# A minibinder against bacterial nucleoside 2-deoxyribosyltransferase

This site on a bacterial nucleoside 2-deoxyribosyltransferase poses a problem of mixed chemistry. Hydrophobic side chains lie among exposed backbone groups, and the neighbouring loops carry both acidic and basic residues. A binder has to cover the nonpolar surface while compensating for the water it strips from polar groups.

Target sequence: MKIYVASSWRNTIQPKIVALLRDQDYEVYDFKNPKPGNTGFHWSEIDPNWKQWTPDQFKMNLKHEIALNSFYSDMRALEDCNVCVLVLPCGRSAHLEAGWAIGAGKPTIIFLQDNIEPELMYLMAMFICTDTQDLLSKLAELKNDIRRCRVCGCTDDNACLGGCYWVEEDLCSKCVSVSERDDD

Starting binder sequence: MTAEEIEDFYRNGFARAGSREAKMAVARDALRFVRAGLRAPGITESERGRLKYLRYVVKRELYFLKE

Co-folded model of the target and the binder:
């Protein structure tokens, strides 16, 4: 099961959650370490004075190749995930990611250990988890409910290249000819 | 059933249900119809997207009603 972990750079709980989920054999996207040897996106890679940008400078610098490549890396991982976990506290970008996942129909969990101001729109989340045991319990429930092709492993959220549909409860349209060679 | 027909079934059935148990029954039926629709041959990406979002909404409501 692929998990997208949305949080902020300043969140000290996020690395512990990533490690915890990987210890449970989940495939986890960590925006702080999107691949081996990559320490994530930093605005200072574009301009060391990024904190002083005007709105027009910010708008222009969003078109920089470094920003675009990092954005597409995060969006591909978010599009490919089965579950989104929003680890609070976090900033506006992580909330946009969680909102997108919800709108795409991806189960989304808010993880909250610290006191925060109430937020009405957190009702959009499928679960709000306040400890790691509850988080792992809800993820296990979601994993067991994933509909998966028995041949290629595609899901409702990770269709085959070019798209596919279900022909049986556990068989996609791209795998029909392969399934005819199964032990029946 | 189309995504629109399943959405109408859920919205109208849920609004008319008089108890927690009746609301859960409507939501379970809607989820069954969504899962069947996701198996339908010739499903479009647009139709798939509507069904995936409806599945999210219905499942969240079921979890909320269960406590």
């Amino acid at each position: 099961m692929k998990i997208y972990v949305a949080s902020s750079w300043r969140n000290t709980i996020q690395p512990k959650i990533v490690a915890l989920l990987r210890d449970q054999d989940y495939e986890v996207y960590d925006f702080k370490n999107p691949k081996p040897g990559n320490t994530g996106f930093h605005w200072s890679e574009i301009d060391p004075n990024w904190k002083q940008w005007t709105p027009d400078q910010f708008k222009m610098n969003l078109k920089h190749e470094i920003a675009l490549n990092s954005f597409y890396s995060d969006m591909r991982a978010l599009e490919d995930c089965n579950v989104c976990v929003l680890v609070l506290p976090c900033g506006r970008s992580a909330h946009l990611e969680a909102g997108w996942a919800i709108g795409a129909g991806k189960p989304t969990i808010i993880f909250l250990q610290d006191n925060i101001e109430p937020e009405l729109m957190y009702l959009m989340a499928m679960f709000i988890c306040t400890d790691t045991q509850d988080l792992l319990s809800k993820l296990a429930e979601l994993k067991n409910d994933i509909r998966r092709c028995r041949v290629c492993g595609c899901t409702d959220d990770n269709a085959c290249l070019g798209g596919c549909y279900w022909v049986e409860e556990d068989l996609c349209s791209k795998c029909v000819s392969v399934s005819e060679r199964d032990d029946d | 059933m189309t995504a629109e027909e399943i959405e109408d079934f859920y919205r109208n059935g849920f609004a008319r249900a008089g108890s927690r148990e009746a609301k859960m029954a409507v939501a379970r039926d809607a989820l069954r119809f969504v899962r069947a629709g996701l198996r339908a041959p010739g499903i479009t990406e647009s139709e798939r997207g509507r069904l995936k979002y409806l599945r999210y909404v219905v499942k969240r409501e079921l979890y909320f009603l269960k406590e």

All structures and binding effects here are model predictions, and experiments might show something different. Each design adds a mutation to the parent sequence, meaning the best binder so far, and is compared with it.

## The binder loop and the middle of helix 3

Ala40Leu enlarges a binder loop residue that only grazes target Tyr165 and Trp166. The mutation is predicted to be tolerated, with no real gain, and is not kept. Leucine finds no lasting partner, which suggests that the extra bulk goes unused.

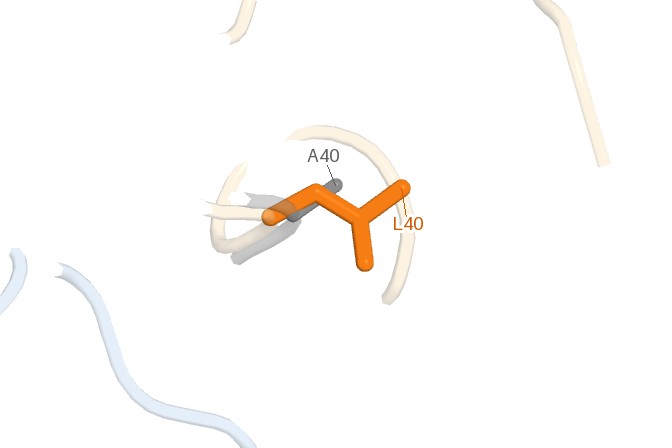
Ala40Leu, with the old binder laid onto the new pose, the old side chain gray and the new one orange; target residues, blue in close-ups, are too distant to be drawn. Here and below, any dashes link polar atoms that lie close in one sampled model; the discussion ignores those that don't recur across predictions.

Tyr56Leu replaces a helix 3 residue that rests against target Ile102, Gly105, Lys106, Pro107 and Met126 and hydrogen-bonds to the backbone of Met124 and Met126. This is predicted to be severely damaging, so tyrosine stays. The mutant cannot be placed reliably on the target, leaving its contacts unknown. Leucine lacks both the broad ring and the hydroxyl, and either loss could contribute.

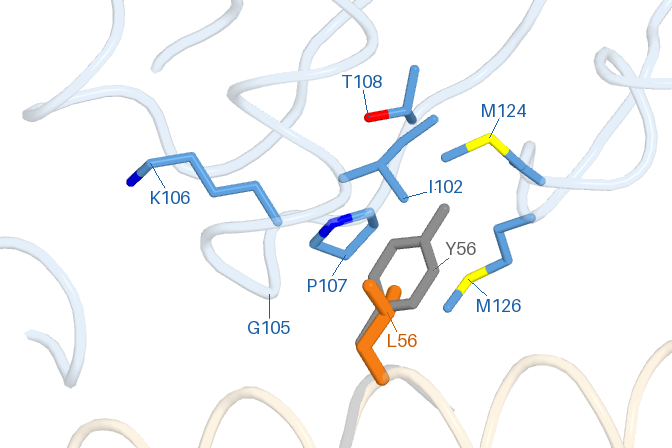
Tyr56Leu with target Ile102, Gly105, Lys106, Pro107, Thr108, Met124 and Met126.

Back in the binder loop, Ile43Tyr changes a residue that just brushes target Tyr165. The prediction is neutral, and the parent sequence stands. The new ring makes no persistent target contact, so this position probably lies too far out to add packing.

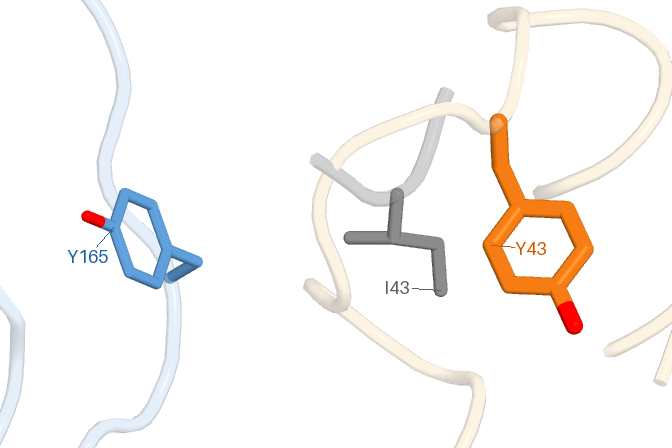
Ile43Tyr with target Tyr165.

## Helices 2 and 3 near the target's charged loops

Binder Lys52, in helix 3, lies against target Asp156 and hydrogen-bonds to its backbone. Lys52Arg is predicted to be tolerated but is not carried forward. Arginine turns to target Asp157, making a salt bridge and a backbone hydrogen bond, while binder Arg55 loses its salt bridge to Asp156. The gains and losses may cancel.

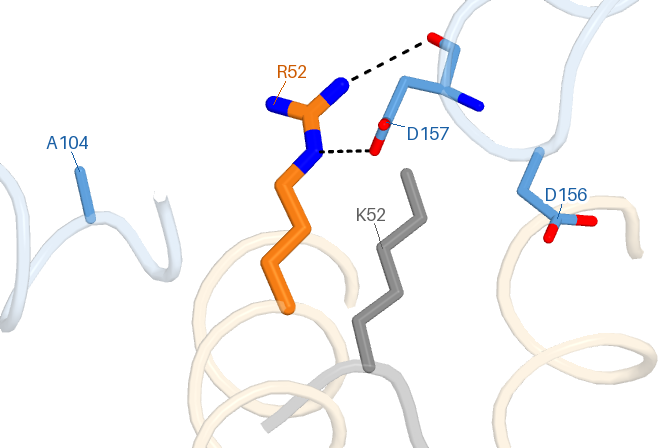
Lys52Arg with target Ala104, Asp156 and Asp157.

Arg32Glu reverses the charge of a helix 2 residue with no regular target partner. The mutation is predicted to be advantageous and enters the parent sequence. Glu32 has no stable contact in this design either, so direct contacts do not explain the gain. Binder Arg35 and Leu38 now pack against target Asp156, and reduced positive charge may help the helix settle differently.

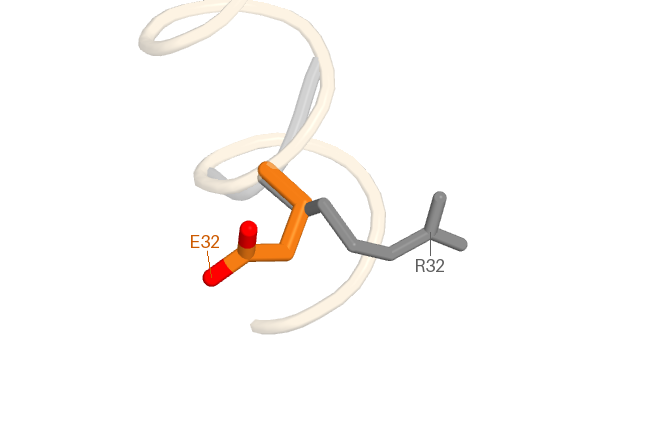
Arg32Glu, with the old binder laid onto the new pose and no target residue near enough to draw.

In this new parent sequence, binder Lys52 leans on target Asp157, and Lys52Arg is tried again. It is predicted to make little difference, so lysine remains. Arginine again forms a salt bridge and a backbone hydrogen bond with Asp157, but their benefit may be offset by the cost of displacing water.

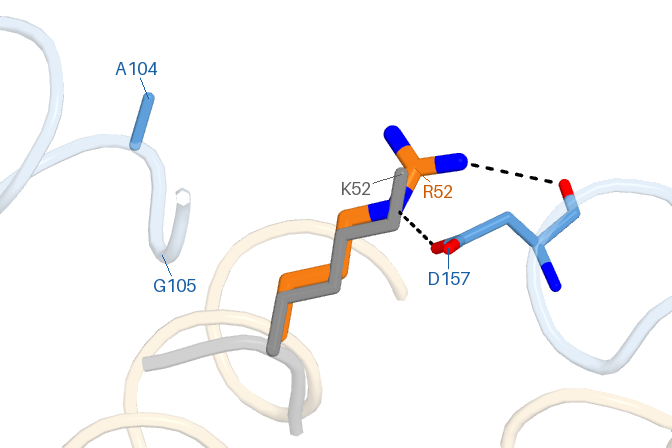
Lys52Arg with target Ala104, Gly105 and Asp157.

Arg39Ser shortens a helix 2 residue that packs against target Asp156, Ala159, Cys164 and Trp166. This arginine also forms a salt bridge with Asp156, a hydrogen bond to the Thr155 backbone and a backbone-to-backbone bond with Cys164. The mutation is predicted to be damaging and is dropped. Serine only hydrogen-bonds to target Arg147, and binder Arg35 and Leu38 stop packing against Asp156. Arginine's reach and charge probably hold this target loop against the helix.

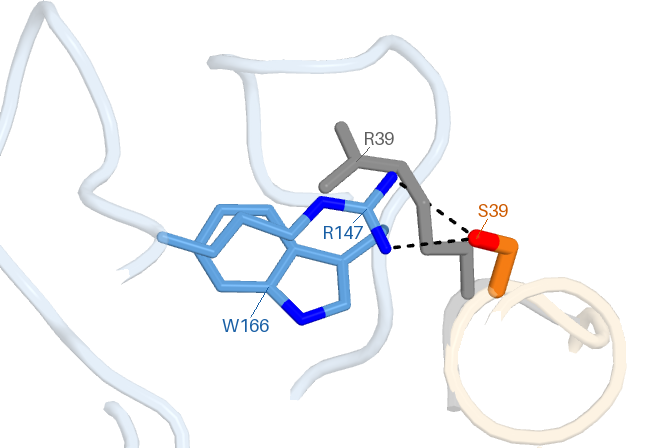
Arg39Ser with target Arg147 and Trp166, the old binder laid onto the new pose.

Next door, binder Leu38 touches target Asp156. Leu38Phe is predicted to be damaging, and leucine is retained. Phenylalanine keeps that contact and adds packing and a backbone-to-backbone hydrogen bond with target Trp166. However, binder Arg39 loses its bond to target Thr155 and its packing against Asp156, so the ring seems to gain contacts at its neighbour's expense.

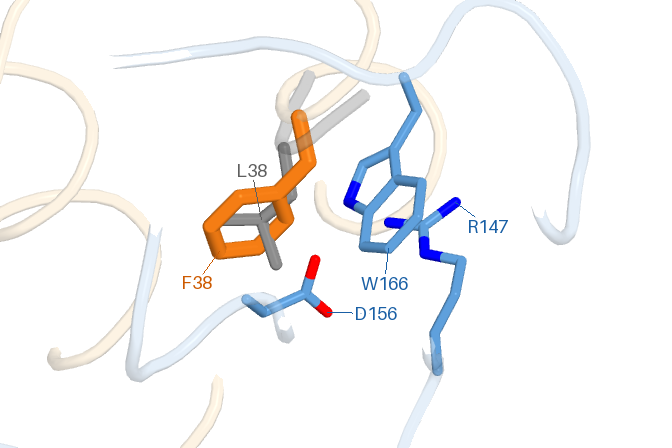
Leu38Phe with target Arg147, Asp156 and Trp166, the old binder laid onto the new pose.

## Along helix 3

Tyr63His alters a binder residue that lies against target Met126, Phe127 and Glu141 and hydrogen-bonds to Asp145. The smaller ring is predicted to be tolerated, leaving the parent sequence unchanged. Histidine still touches Met126 and Phe127 and now hydrogen-bonds to Glu141, suggesting that either polar aromatic side chain can serve.

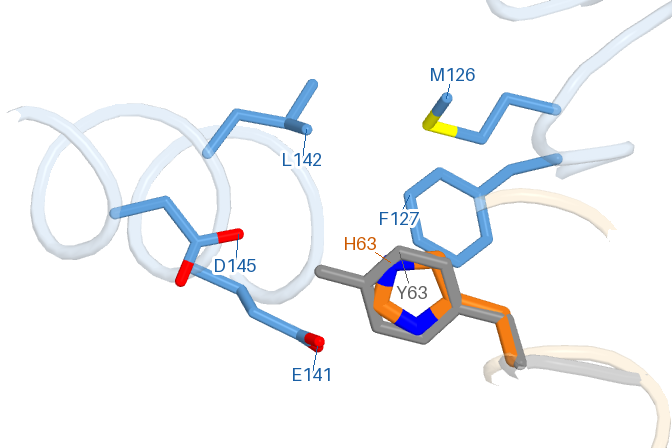
Tyr63His with target Met126, Phe127, Glu141, Leu142 and Asp145.

Binder Phe64 has no consistent contact with the target. Phe64Arg is predicted to be advantageous and joins Glu32 in the parent sequence. Arginine hydrogen-bonds to the backbone of target Leu123 and Ala125, while binder Arg60 gains packing against Met124. Backbone carbonyls accept hydrogen bonds, so a long donor probably reaches partners that phenylalanine cannot use.

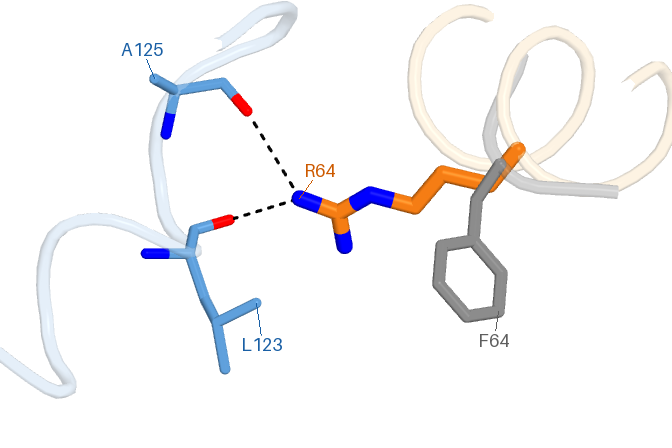
Phe64Arg with target Leu123 and Ala125.

Lys52Met removes the charge from the binder residue resting on target Asp157 while keeping a similar shape. The predicted effect is damaging, and the design is set aside. Methionine still touches Asp157, but binder Arg35 and Arg39 lose their salt bridges to target Asp156. Since arginine is tolerated here, a positive charge may help position this acidic loop.

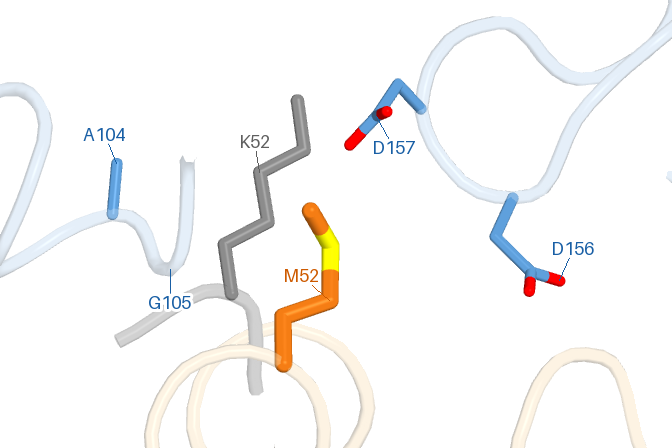
Lys52Met with target Ala104, Gly105, Asp156 and Asp157.

## Helix 1

Arg16Ala trims a binder residue that makes no sustained target contact. It is predicted to be tolerated without benefit and is not adopted. Alanine has no stable partner either, consistent with a position outside the interface.

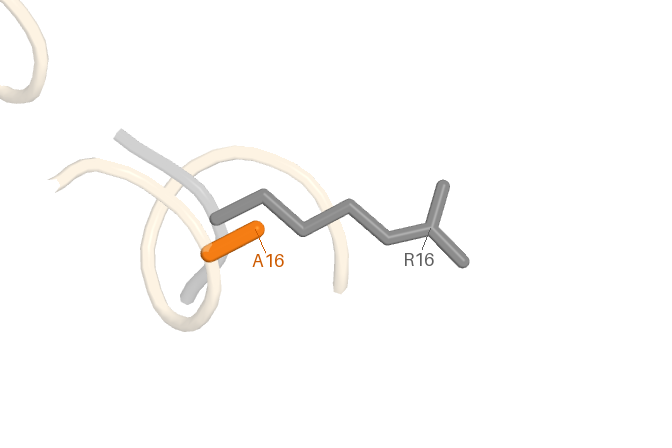
Arg16Ala, with no target residue near enough to draw.

## Helix 3 beside the target's methionines

Binder Arg60 lies against target Met124 and Met126 and hydrogen-bonds to the Met124 backbone. Arg60Met is predicted to be damaging, so the parent sequence stands. Methionine keeps only the packing against Met126, and binder Arg64 loses its bond to target Ala125. Nonpolar contact alone apparently cannot replace what arginine supplies.

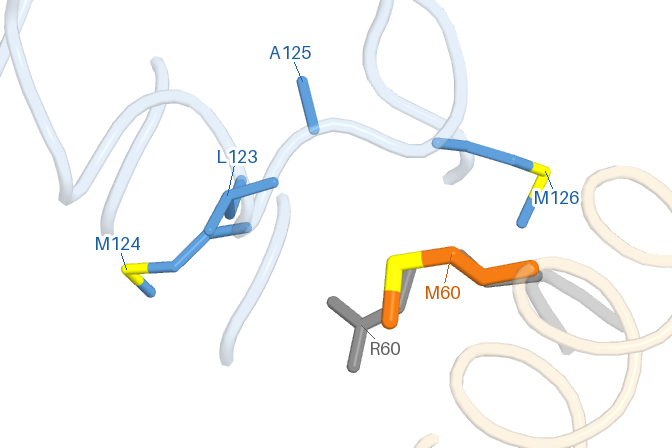
Arg60Met with target Leu123, Met124, Ala125 and Met126.

Arg60Lys replaces the same arginine, with its Met124 and Met126 contacts, while preserving the charge. This too is predicted to be damaging, and arginine stays. Lysine packs against target Ala125 and Met126 and bonds to the Leu123 backbone, while binder Arg64 loses its bonds to Leu123 and Ala125. Charge seems insufficient: arginine's longer reach and flat guanidinium group may let it engage Met124 without competing with Arg64.

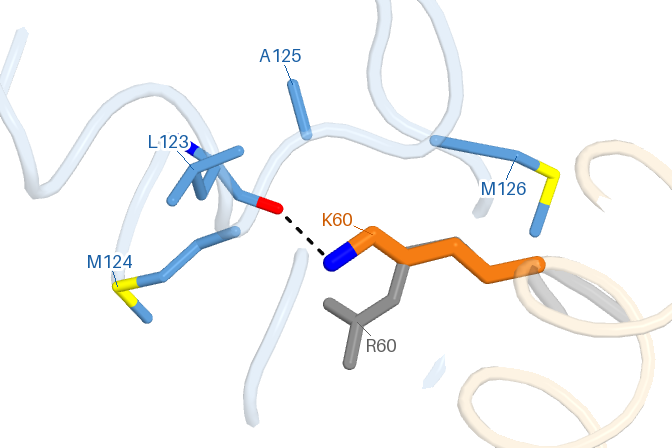
Arg60Lys with target Leu123, Met124, Ala125 and Met126.

## Helix 2 opposite target Arg147

Arg35Ser shortens a binder residue that forms salt bridges with target Asp145 and Asp156 and packs against Asp156 and the like-charged Arg147. The mutation is predicted to be advantageous and is kept. Serine hydrogen-bonds to target Asp156 and Trp166, and binder Glu32 now forms a salt bridge with Arg147. Binder Arg39 and Tyr63 also gain packing against target Thr155 and Leu142, respectively. Exchanging repulsion for attraction at Arg147 probably outweighs the lost salt bridges.

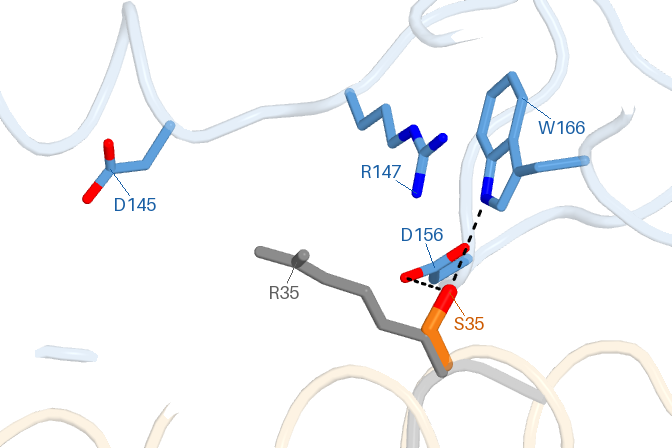
Arg35Ser with target Asp145, Arg147, Asp156 and Trp166.

## The whole interface

The best design carries Arg32Glu, Arg35Ser and Phe64Arg. It is predicted to be a large improvement on the starting binder, and its interface is modelled with confidence.

Final binder sequence: MTAEEIEDFYRNGFARAGSREAKMAVARDALEFVSAGLRAPGITESERGRLKYLRYVVKRELYRLKE

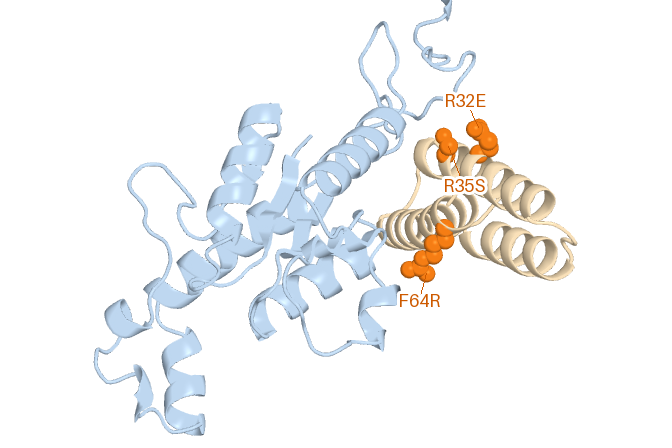
The final complex, with the target pale blue, the binder pale orange and the side chains that differ from the start as orange spheres.

On binder helix 3, the predictions favor side chains that combine packing with hydrogen bonding. Tyr56 appears central, lying between target Ile102, Pro107 and Met126 while bonding to the backbone. Arginines at binder positions 60 and 64 suit the target backbone from Leu123 to Ala125, and position 63 accepts tyrosine or histidine against target Met126 and Phe127.

Around target Asp156 and Asp157, the predictions favor arginine at binder position 39, leucine at 38, and lysine or arginine at 52. Opposite target Arg147, they favor a small polar serine at 35 together with an acidic glutamate at 32.

The binder substitutions they disfavor are leucine at 56 above all, then methionine or lysine at 60, serine at 39, phenylalanine at 38 and methionine at 52. The larger side chains tried at loop positions 40 and 43 bring no predicted benefit.